Engineer: The target is a TPR region domain-containing protein from Strongyloidea, possibly a single domain of it. The site spans helices and an acidic loop.

Target sequence: MVTKLTSAESLKDAGNDAMKREQWKEANDCYTDALHLTSDDDKTLRATLYRNRSLSRLKQGDFEGAESDCTKGMR

Starting antibody Fv: VH: EVQLLESGGGLVQPGGSLRLSCAASGLTISTNNLTWVRQAPGKGLEWVSGISFSESERYYADSVKGRFTISRDNSKNTLYLQMNSLRAEDTAVYYCAKDPKPFLSSEYWGQGTLVTVSS VL: DIQMTQSPSSLSASVGDRVTITCRSSQGIDDELAWYQQKPEKAPQSLIYAAYKRASGVPSRFSGSGSGTDFTLTISNLQPEDFATYYCQQLDDESGTFGGGTKVEIK

Co-folded model of the target and the binder:
Amino acid sequence: MVTKLTSAESLKDAGNDAMKREQWKEANDCYTDALHLTSDDDKTLRATLYRNRSLSRLKQGDFEGAESDCTKGMR
Amino acid sequence: EVQLLESGGGLVQPGGSLRLSCAASGLTISTNNLTWVRQAPGKGLEWVSGISFSESERYYADSVKGRFTISRDNSKNTLYLQMNSLRAEDTAVYYCAKDPKPFLSSEYWGQGTLVTVSS
Amino acid sequence: DIQMTQSPSSLSASVGDRVTITCRSSQGIDDELAWYQQKPEKAPQSLIYAAYKRASGVPSRFSGSGSGTDFTLTISNLQPEDFATYYCQQLDDESGTFGGGTKVEIK
Repeated sequence: MVTKLTSAESLKDAGNDAMKREQWKEANDCYTDALHLTSDDDKTLRATLYRNRSLSRLKQGDFEGAESDCTKGMR
Repeated sequence: EVQLLESGGGLVQPGGSLRLSCAASGLTISTNNLTWVRQAPGKGLEWVSGISFSESERYYADSVKGRFTISRDNSKNTLYLQMNSLRAEDTAVYYCAKDPKPFLSSEYWGQGTLVTVSS
Repeated sequence: DIQMTQSPSSLSASVGDRVTITCRSSQGIDDELAWYQQKPEKAPQSLIYAAYKRASGVPSRFSGSGSGTDFTLTISNLQPEDFATYYCQQLDDESGTFGGGTKVEIK
């Protein structure tokens, strides 16, 4: 990590802010970028990101993607 | 500069055992996940095993599950692969590599160590 | 285990060509896919992560695309140093399954 503005936590917060503004695609992109900055050792953060992205995908009508994320978020 | 150096390969009979080591320098294995990947002569890459640094979870390919054990010694900054009940199909060059997650600004692979399982 | 089917297994091309290599996963893996280049008797080297992100130092003539189950590595303006074997790897679960590889040979 070179800057704090690109941390997984900051991207999660940005995604949450986008959800509050009903910007579902922006939220989805933020959660996806956050996941790219995590490893298998970040289990709690990854689970949160998957659950949040599942909701953003539901709002976008991407039901298959939402179901996949929901499953990953349960672990 | 990061270096991963595998050692411990060699010739072993079927049913035998061998322990591979991967000594890391310039990279701390207590905060960076490493994996074992192998390549049989003339064949493609096959993921073998990985270990989580924070929760000490161990993962294995179905082909080695129950026979291989991955471990690490943080004080020596070294990853290990204990290989038991070896078979001819385990013959391969074994690489130590940094797990590609999270998204990497740098990637690291060792030079590999050859394991030959033959009568 | 998630199966990765890579095609073609080999191809012949000339310097300057545009080549395309594909990987298909047995289930959706979103963008959790990496591409590697391997030259004879050398360890693999990372090219692409997250389906489309170039690793440090990788020339822009290498590009990745796709999501879900179908992924593509494209090499534009093929150079002499690009003749190698290419592998995809899924990173969606802890097992990290590789595709079977694509050998790119000089025509």

What holds them together?

Analyst: Every structure and ranking here is computed, and none is backed by experiment. Numbering is sequential along each chain, and antibody residues are marked heavy or light. Heavy Asn33, Ser52, Phe53 and Ser54 hydrogen-bond to target Asp41, and heavy Glu57 pairs with target Lys43. Both chains meet at target His36, while light Asp30 and Asp92 face a basic patch of target Arg53, Arg57 and Lys72.

Engineer: How does heavy Ser54 to Asp in CDR-H2 fare, with light Asp31 to Met in CDR-L1?

Analyst: It ranks far lower than the start, with no reliable pose. Heavy Ser54 normally hydrogen-bonds to target Asp41, which an aspartate would probably repel. Methionine is also unlikely to keep light Asp31's hydrogen bond to target His36. Either could be responsible.

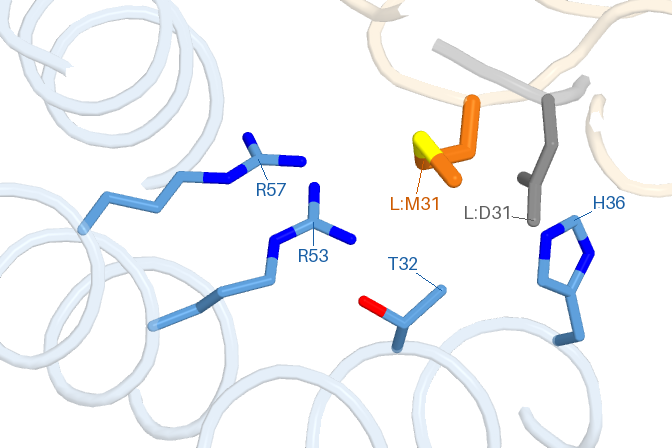
Light Asp31 to Met near target Thr32, His36, Arg53 and Arg57, with the old side chain gray, the new orange and target residues blue. Throughout, dashed lines are the polar contacts of just the one model drawn; the text counts only contacts that most of the models share.

Engineer: What about heavy Ser52 to Lys and Phe53 to Tyr, both in CDR-H2?

Analyst: The variant ranks about level, so the start remains the incumbent. Heavy Lys52 trades a hydrogen bond to target Asp41 for a salt bridge with target Asp40. Heavy Tyr53 keeps the backbone bond to target Asp41 and rests against it, but heavy Ser54 loses its bond to that residue's backbone. Gains and losses may cancel.

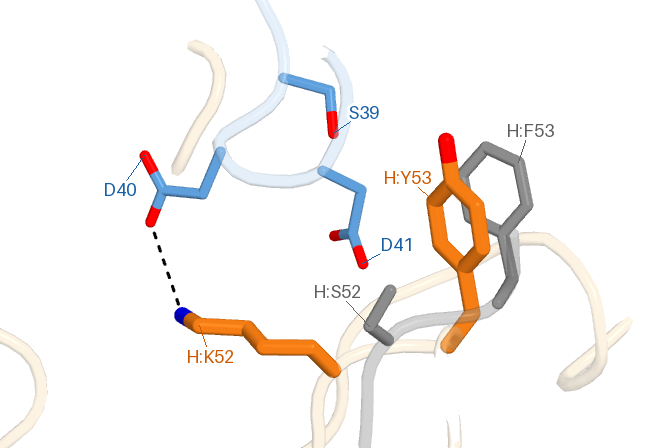
Heavy Ser52 to Lys and Phe53 to Tyr beside target Ser39, Asp40 and Asp41.

Engineer: And light Glu32 to Arg in CDR-L1, with light Glu94 to Val in CDR-L3?

Analyst: That ranks far lower, without a dependable pose. Light Glu32 only grazes target His36, and light Glu94 only brushes target Asp40 and Lys43, so lost contacts explain little. The basic patch might repel the new arginine.

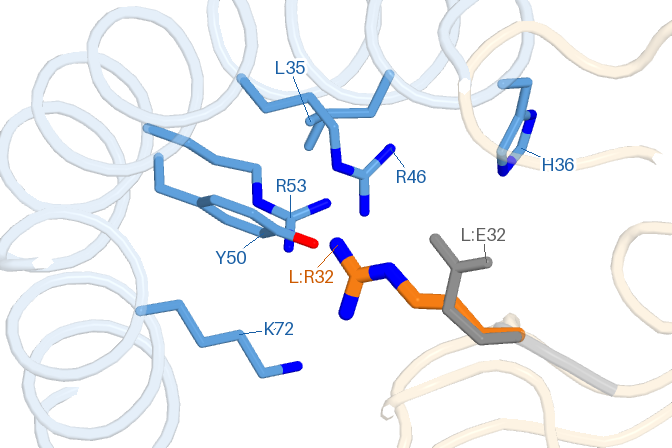
Light Glu32 to Arg, overlaid on the earlier pose, near target His36, Arg46, Arg53 and Lys72.

Engineer: What does heavy Pro102 to Gln do in CDR-H3?

Analyst: It ranks far lower, and its placement is uncertain. Proline lies against target Leu37 and Thr38. Its ring probably supplies both a compact nonpolar surface and a backbone constraint that glutamine lacks.

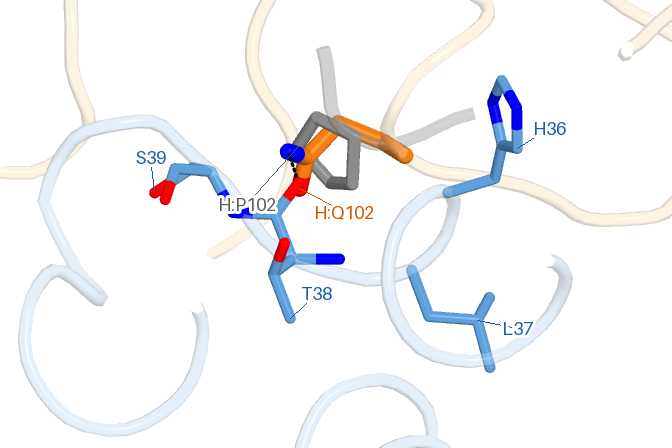
Heavy Pro102 to Gln beside target His36 through Ser39.

Engineer: And heavy Pro102 to His, with heavy Glu57 to Tyr in CDR-H2?

Analyst: Again far lower, with no trustworthy pose. The pair removes both the proline ring and the charge that pairs with target Lys43. Losing proline may suffice, given the glutamine variant, but the effects aren't separated here.

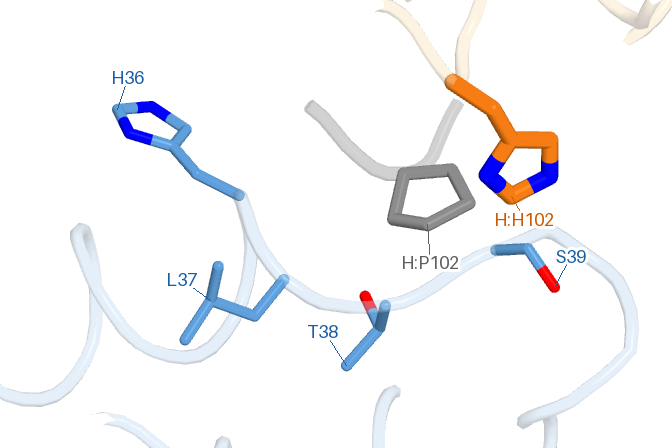
Heavy Pro102 to His, overlaid on the earlier pose, beside target His36 through Ser39.

Engineer: How about light Glu94 to Arg?

Analyst: This ranks higher and becomes the incumbent. Where glutamate hardly reaches the acidic loop, arginine lies against target Asp40 and forms a salt bridge with target Asp41. Heavy Pro102 also gains contact with target Ser39. The better charge match seems to outweigh having target Lys43 nearby and losing some hydrogen bonds from heavy Ser52 and Ser54.

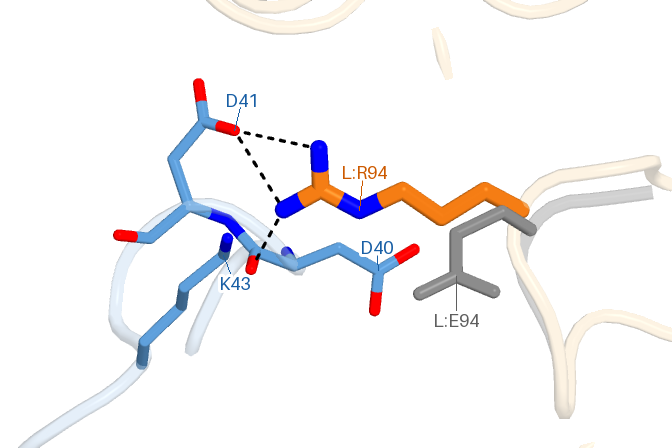
Light Glu94 to Arg near target Asp40, Asp41 and Lys43.

Engineer: On that background, what does heavy Glu57 to Gln do?

Analyst: It ranks lower. The salt bridge with target Lys43 dwindles to a glancing contact. Heavy Ser52 and Ser54 regain hydrogen bonds to target Asp41, while heavy Phe53 loses its own. Since glutamine is similar in size, the missing charge is the likely cause.

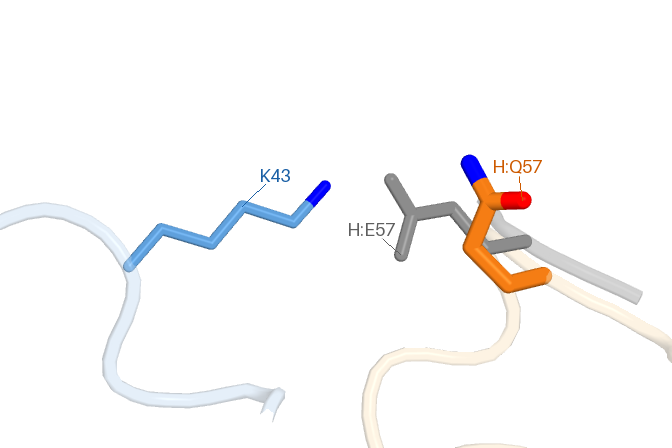
Heavy Glu57 to Gln beside target Lys43.

Engineer: What about heavy Phe103 to Tyr in CDR-H3, with light Ala50 to Thr in CDR-L2?

Analyst: The pair ranks higher, and both carry forward. Both positions still sit against target His36, and heavy Tyr103 keeps the backbone-to-backbone hydrogen bond with it. Heavy Ser52 recovers its bond to target Asp41, and light Asp30 its salt bridge with target Lys72, while light Lys53 lets go of target Asp33 and His36. The contacts give no clear reason, and neither substitution earns sole credit.

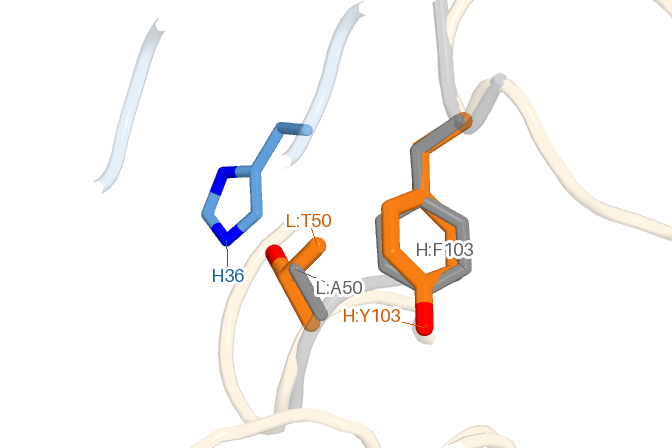
Heavy Phe103 to Tyr and light Ala50 to Thr around target His36.

Engineer: And light Asp30 to Ser in CDR-L1, with light Arg94 to Asp?

Analyst: This variant ranks far lower and has no reliable pose. Serine cannot replace light Asp30's salt bridges with target Arg53, Arg57 and Lys72. Light Arg94, which now hydrogen-bonds to the backbone of target Asp40, gives way to an acid. Charge matching plausibly suffers at both places.

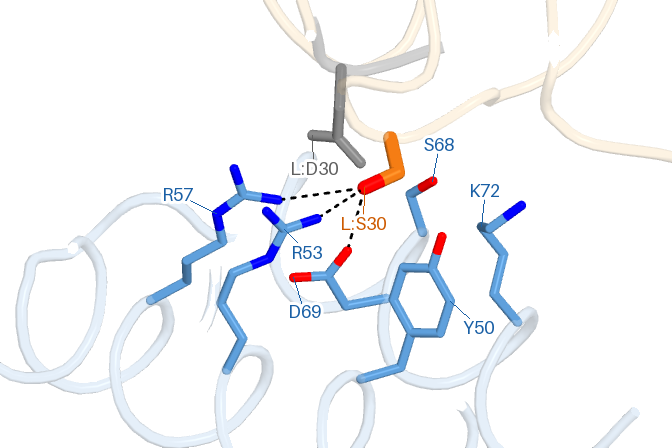
Light Asp30 to Ser near target Arg53, Arg57, Asp69 and Lys72.

Engineer: How does heavy Ser52 to Met fare, with heavy Leu104 to Phe in CDR-H3?

Analyst: It ranks higher, giving a new incumbent. Methionine gives up serine's hydrogen bond but lies along target Asp40 and Asp41; even charged residues offer surface to cover. Leucine contacts target Leu37, whereas phenylalanine only skims target His36 and Leu37. The added packing may help, but neither substitution is tested alone.

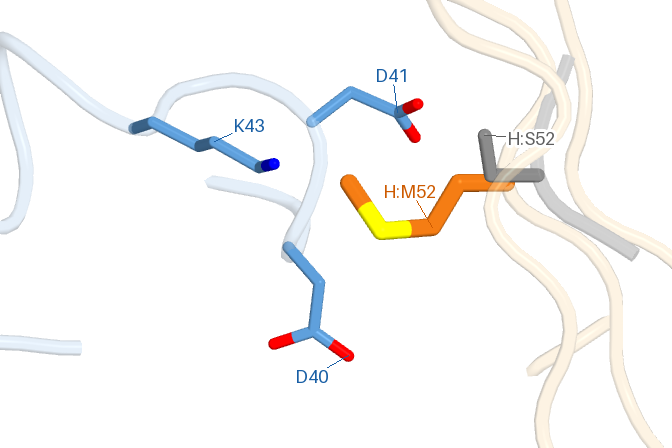
Heavy Ser52 to Met near target Asp40, Asp41 and Lys43.

Engineer: What about heavy Phe53 to Asp?

Analyst: That ranks lower. Aspartate still touches target Asp41, but the backbone hydrogen bond disappears and negative charges sit close together, which probably explains the drop.

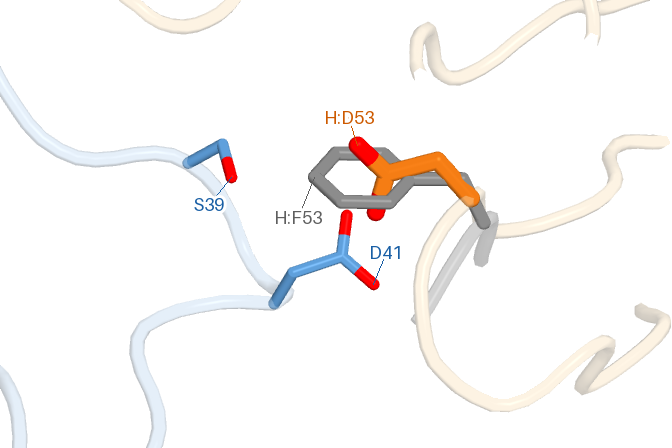
Heavy Phe53 to Asp beside target Ser39 and Asp41.

Engineer: And heavy Phe53 to Leu, with light Thr50 to Arg?

Analyst: Far lower, with the placement unresolved. Leucine could in principle keep the backbone bond to target Asp41, though it may pack differently from a ring. Arginine may be too long for threonine's place against target His36. Their shares are unknown.

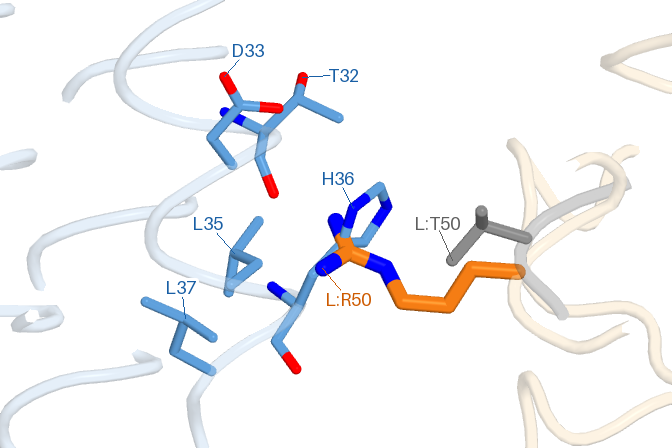
Light Thr50 to Arg, overlaid on the earlier pose, near target Asp33, His36 and Leu37.

Engineer: What happens with heavy Ser54 to Tyr?

Analyst: It ranks far lower, and no dependable pose emerges. Serine holds target Asp41 through both backbone and hydroxyl. Tyrosine carries its hydroxyl much farther out, on a ring that probably crowds the loop.

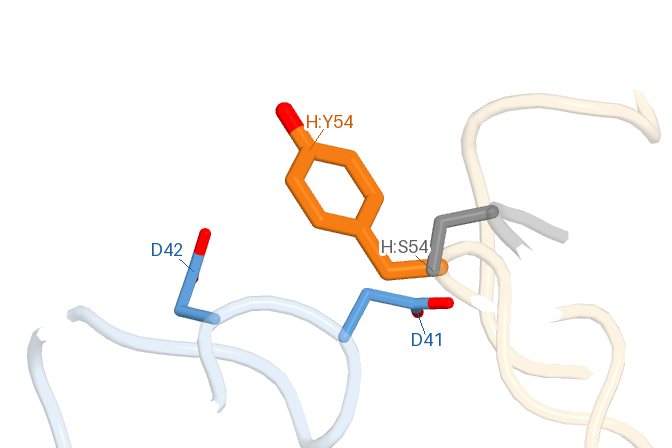
Heavy Ser54 to Tyr, overlaid on the earlier pose, beside target Asp41 and Asp42.

Engineer: How about heavy Tyr103 to Arg, with light Asp30 to Lys?

Analyst: Together they rank far lower, without a credible pose. One removes the ring against target His36. The other puts a positive charge where aspartate pairs with the basic patch. Repulsion is plausible, though either substitution could matter.

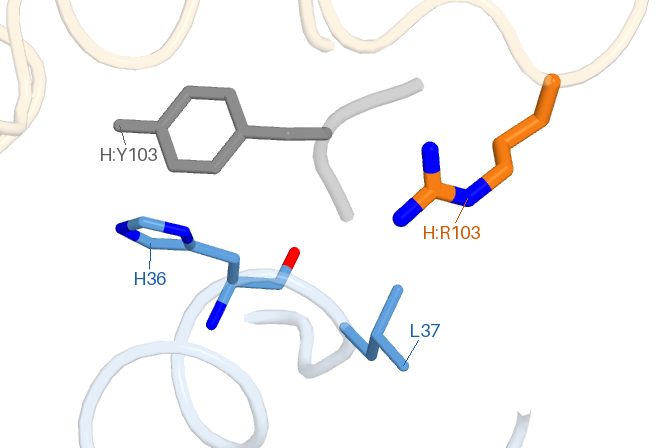
Heavy Tyr103 to Arg, overlaid on the earlier pose, beside target His36 and Leu37.

Engineer: And light Asp92 to Tyr with light Ser95 to Pro, both in CDR-L3?

Analyst: The variant ranks far lower and cannot be placed reliably. Tyrosine forfeits the salt bridge with target Lys72. Light Ser95 has no consistent target contact, but proline could reshape the loop carrying light Arg94.

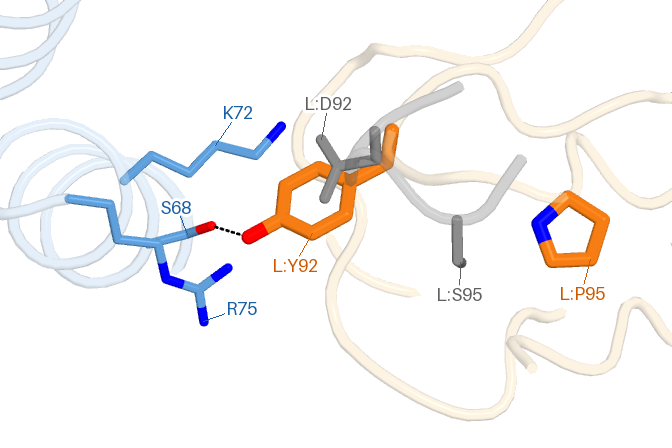
Light Asp92 to Tyr and Ser95 to Pro, with target Ser68, Lys72 and Arg75.

Engineer: What does light Glu32 to Thr do?

Analyst: It ranks far lower, with an uncertain pose. Glutamate's faint contact with target His36 doesn't explain that. Its charge may complement the basic patch from a distance, or it may support the loop. Either would also fit the earlier arginine variant.

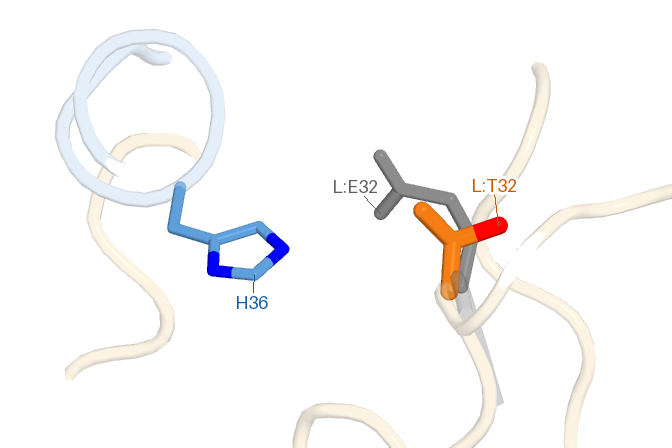
Light Glu32 to Thr, overlaid on the earlier pose, beside target His36.

Engineer: Which design is best overall?

Analyst: The one combining heavy Ser52 to Met, Phe103 to Tyr and Leu104 to Phe with light Ala50 to Thr and Glu94 to Arg. It ranks far higher than the start, with moderate confidence in its predicted interface.

Final sequences: VH: EVQLLESGGGLVQPGGSLRLSCAASGLTISTNNLTWVRQAPGKGLEWVSGIMFSESERYYADSVKGRFTISRDNSKNTLYLQMNSLRAEDTAVYYCAKDPKPYFSSEYWGQGTLVTVSS VL: DIQMTQSPSSLSASVGDRVTITCRSSQGIDDELAWYQQKPEKAPQSLIYTAYKRASGVPSRFSGSGSGTDFTLTISNLQPEDFATYYCQQLDDRSGTFGGGTKVEIK

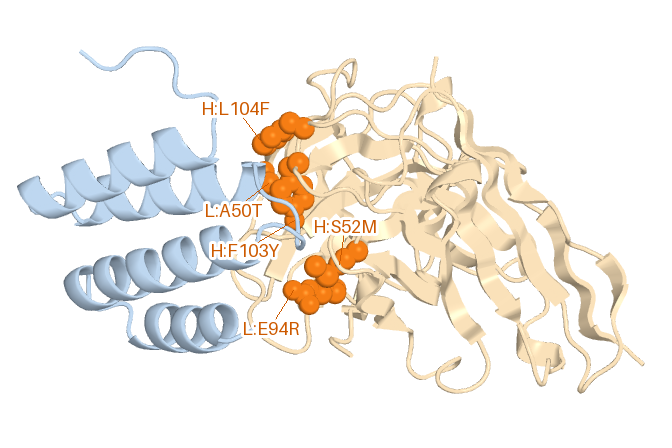
The final complex, with the target pale blue, the binder pale orange and side chains that differ from the start as orange spheres.

Engineer: So what does this target want from a binder?

Analyst: The predictions favor matching each patch separately. Around target Asp40 and Asp41, they favor hydrogen bonds from heavy Asn33 and a small heavy Ser54, packing from heavy Met52 and an aromatic heavy residue 53, and positive light Arg94. That arginine's benefit is the only one isolated, although its salt bridge does not persist in the final model.

From target His36 to Ser39, they favor heavy Pro102, an aromatic heavy residue 103 and a compact light residue 50, with light Asp31 supplying a hydrogen bond. The basic residues suit acids: heavy Glu55 and Glu57 for target Lys43, and light Asp30 and Asp92 for the patch of target Arg53, Arg57 and Lys72.

They disfavor new acids beside target Asp41, bulk at heavy position 54, neutralizing heavy Glu57, and replacing heavy Pro102 or light Glu32, however little the latter touches. Preferences drawn from paired substitutions are less certain.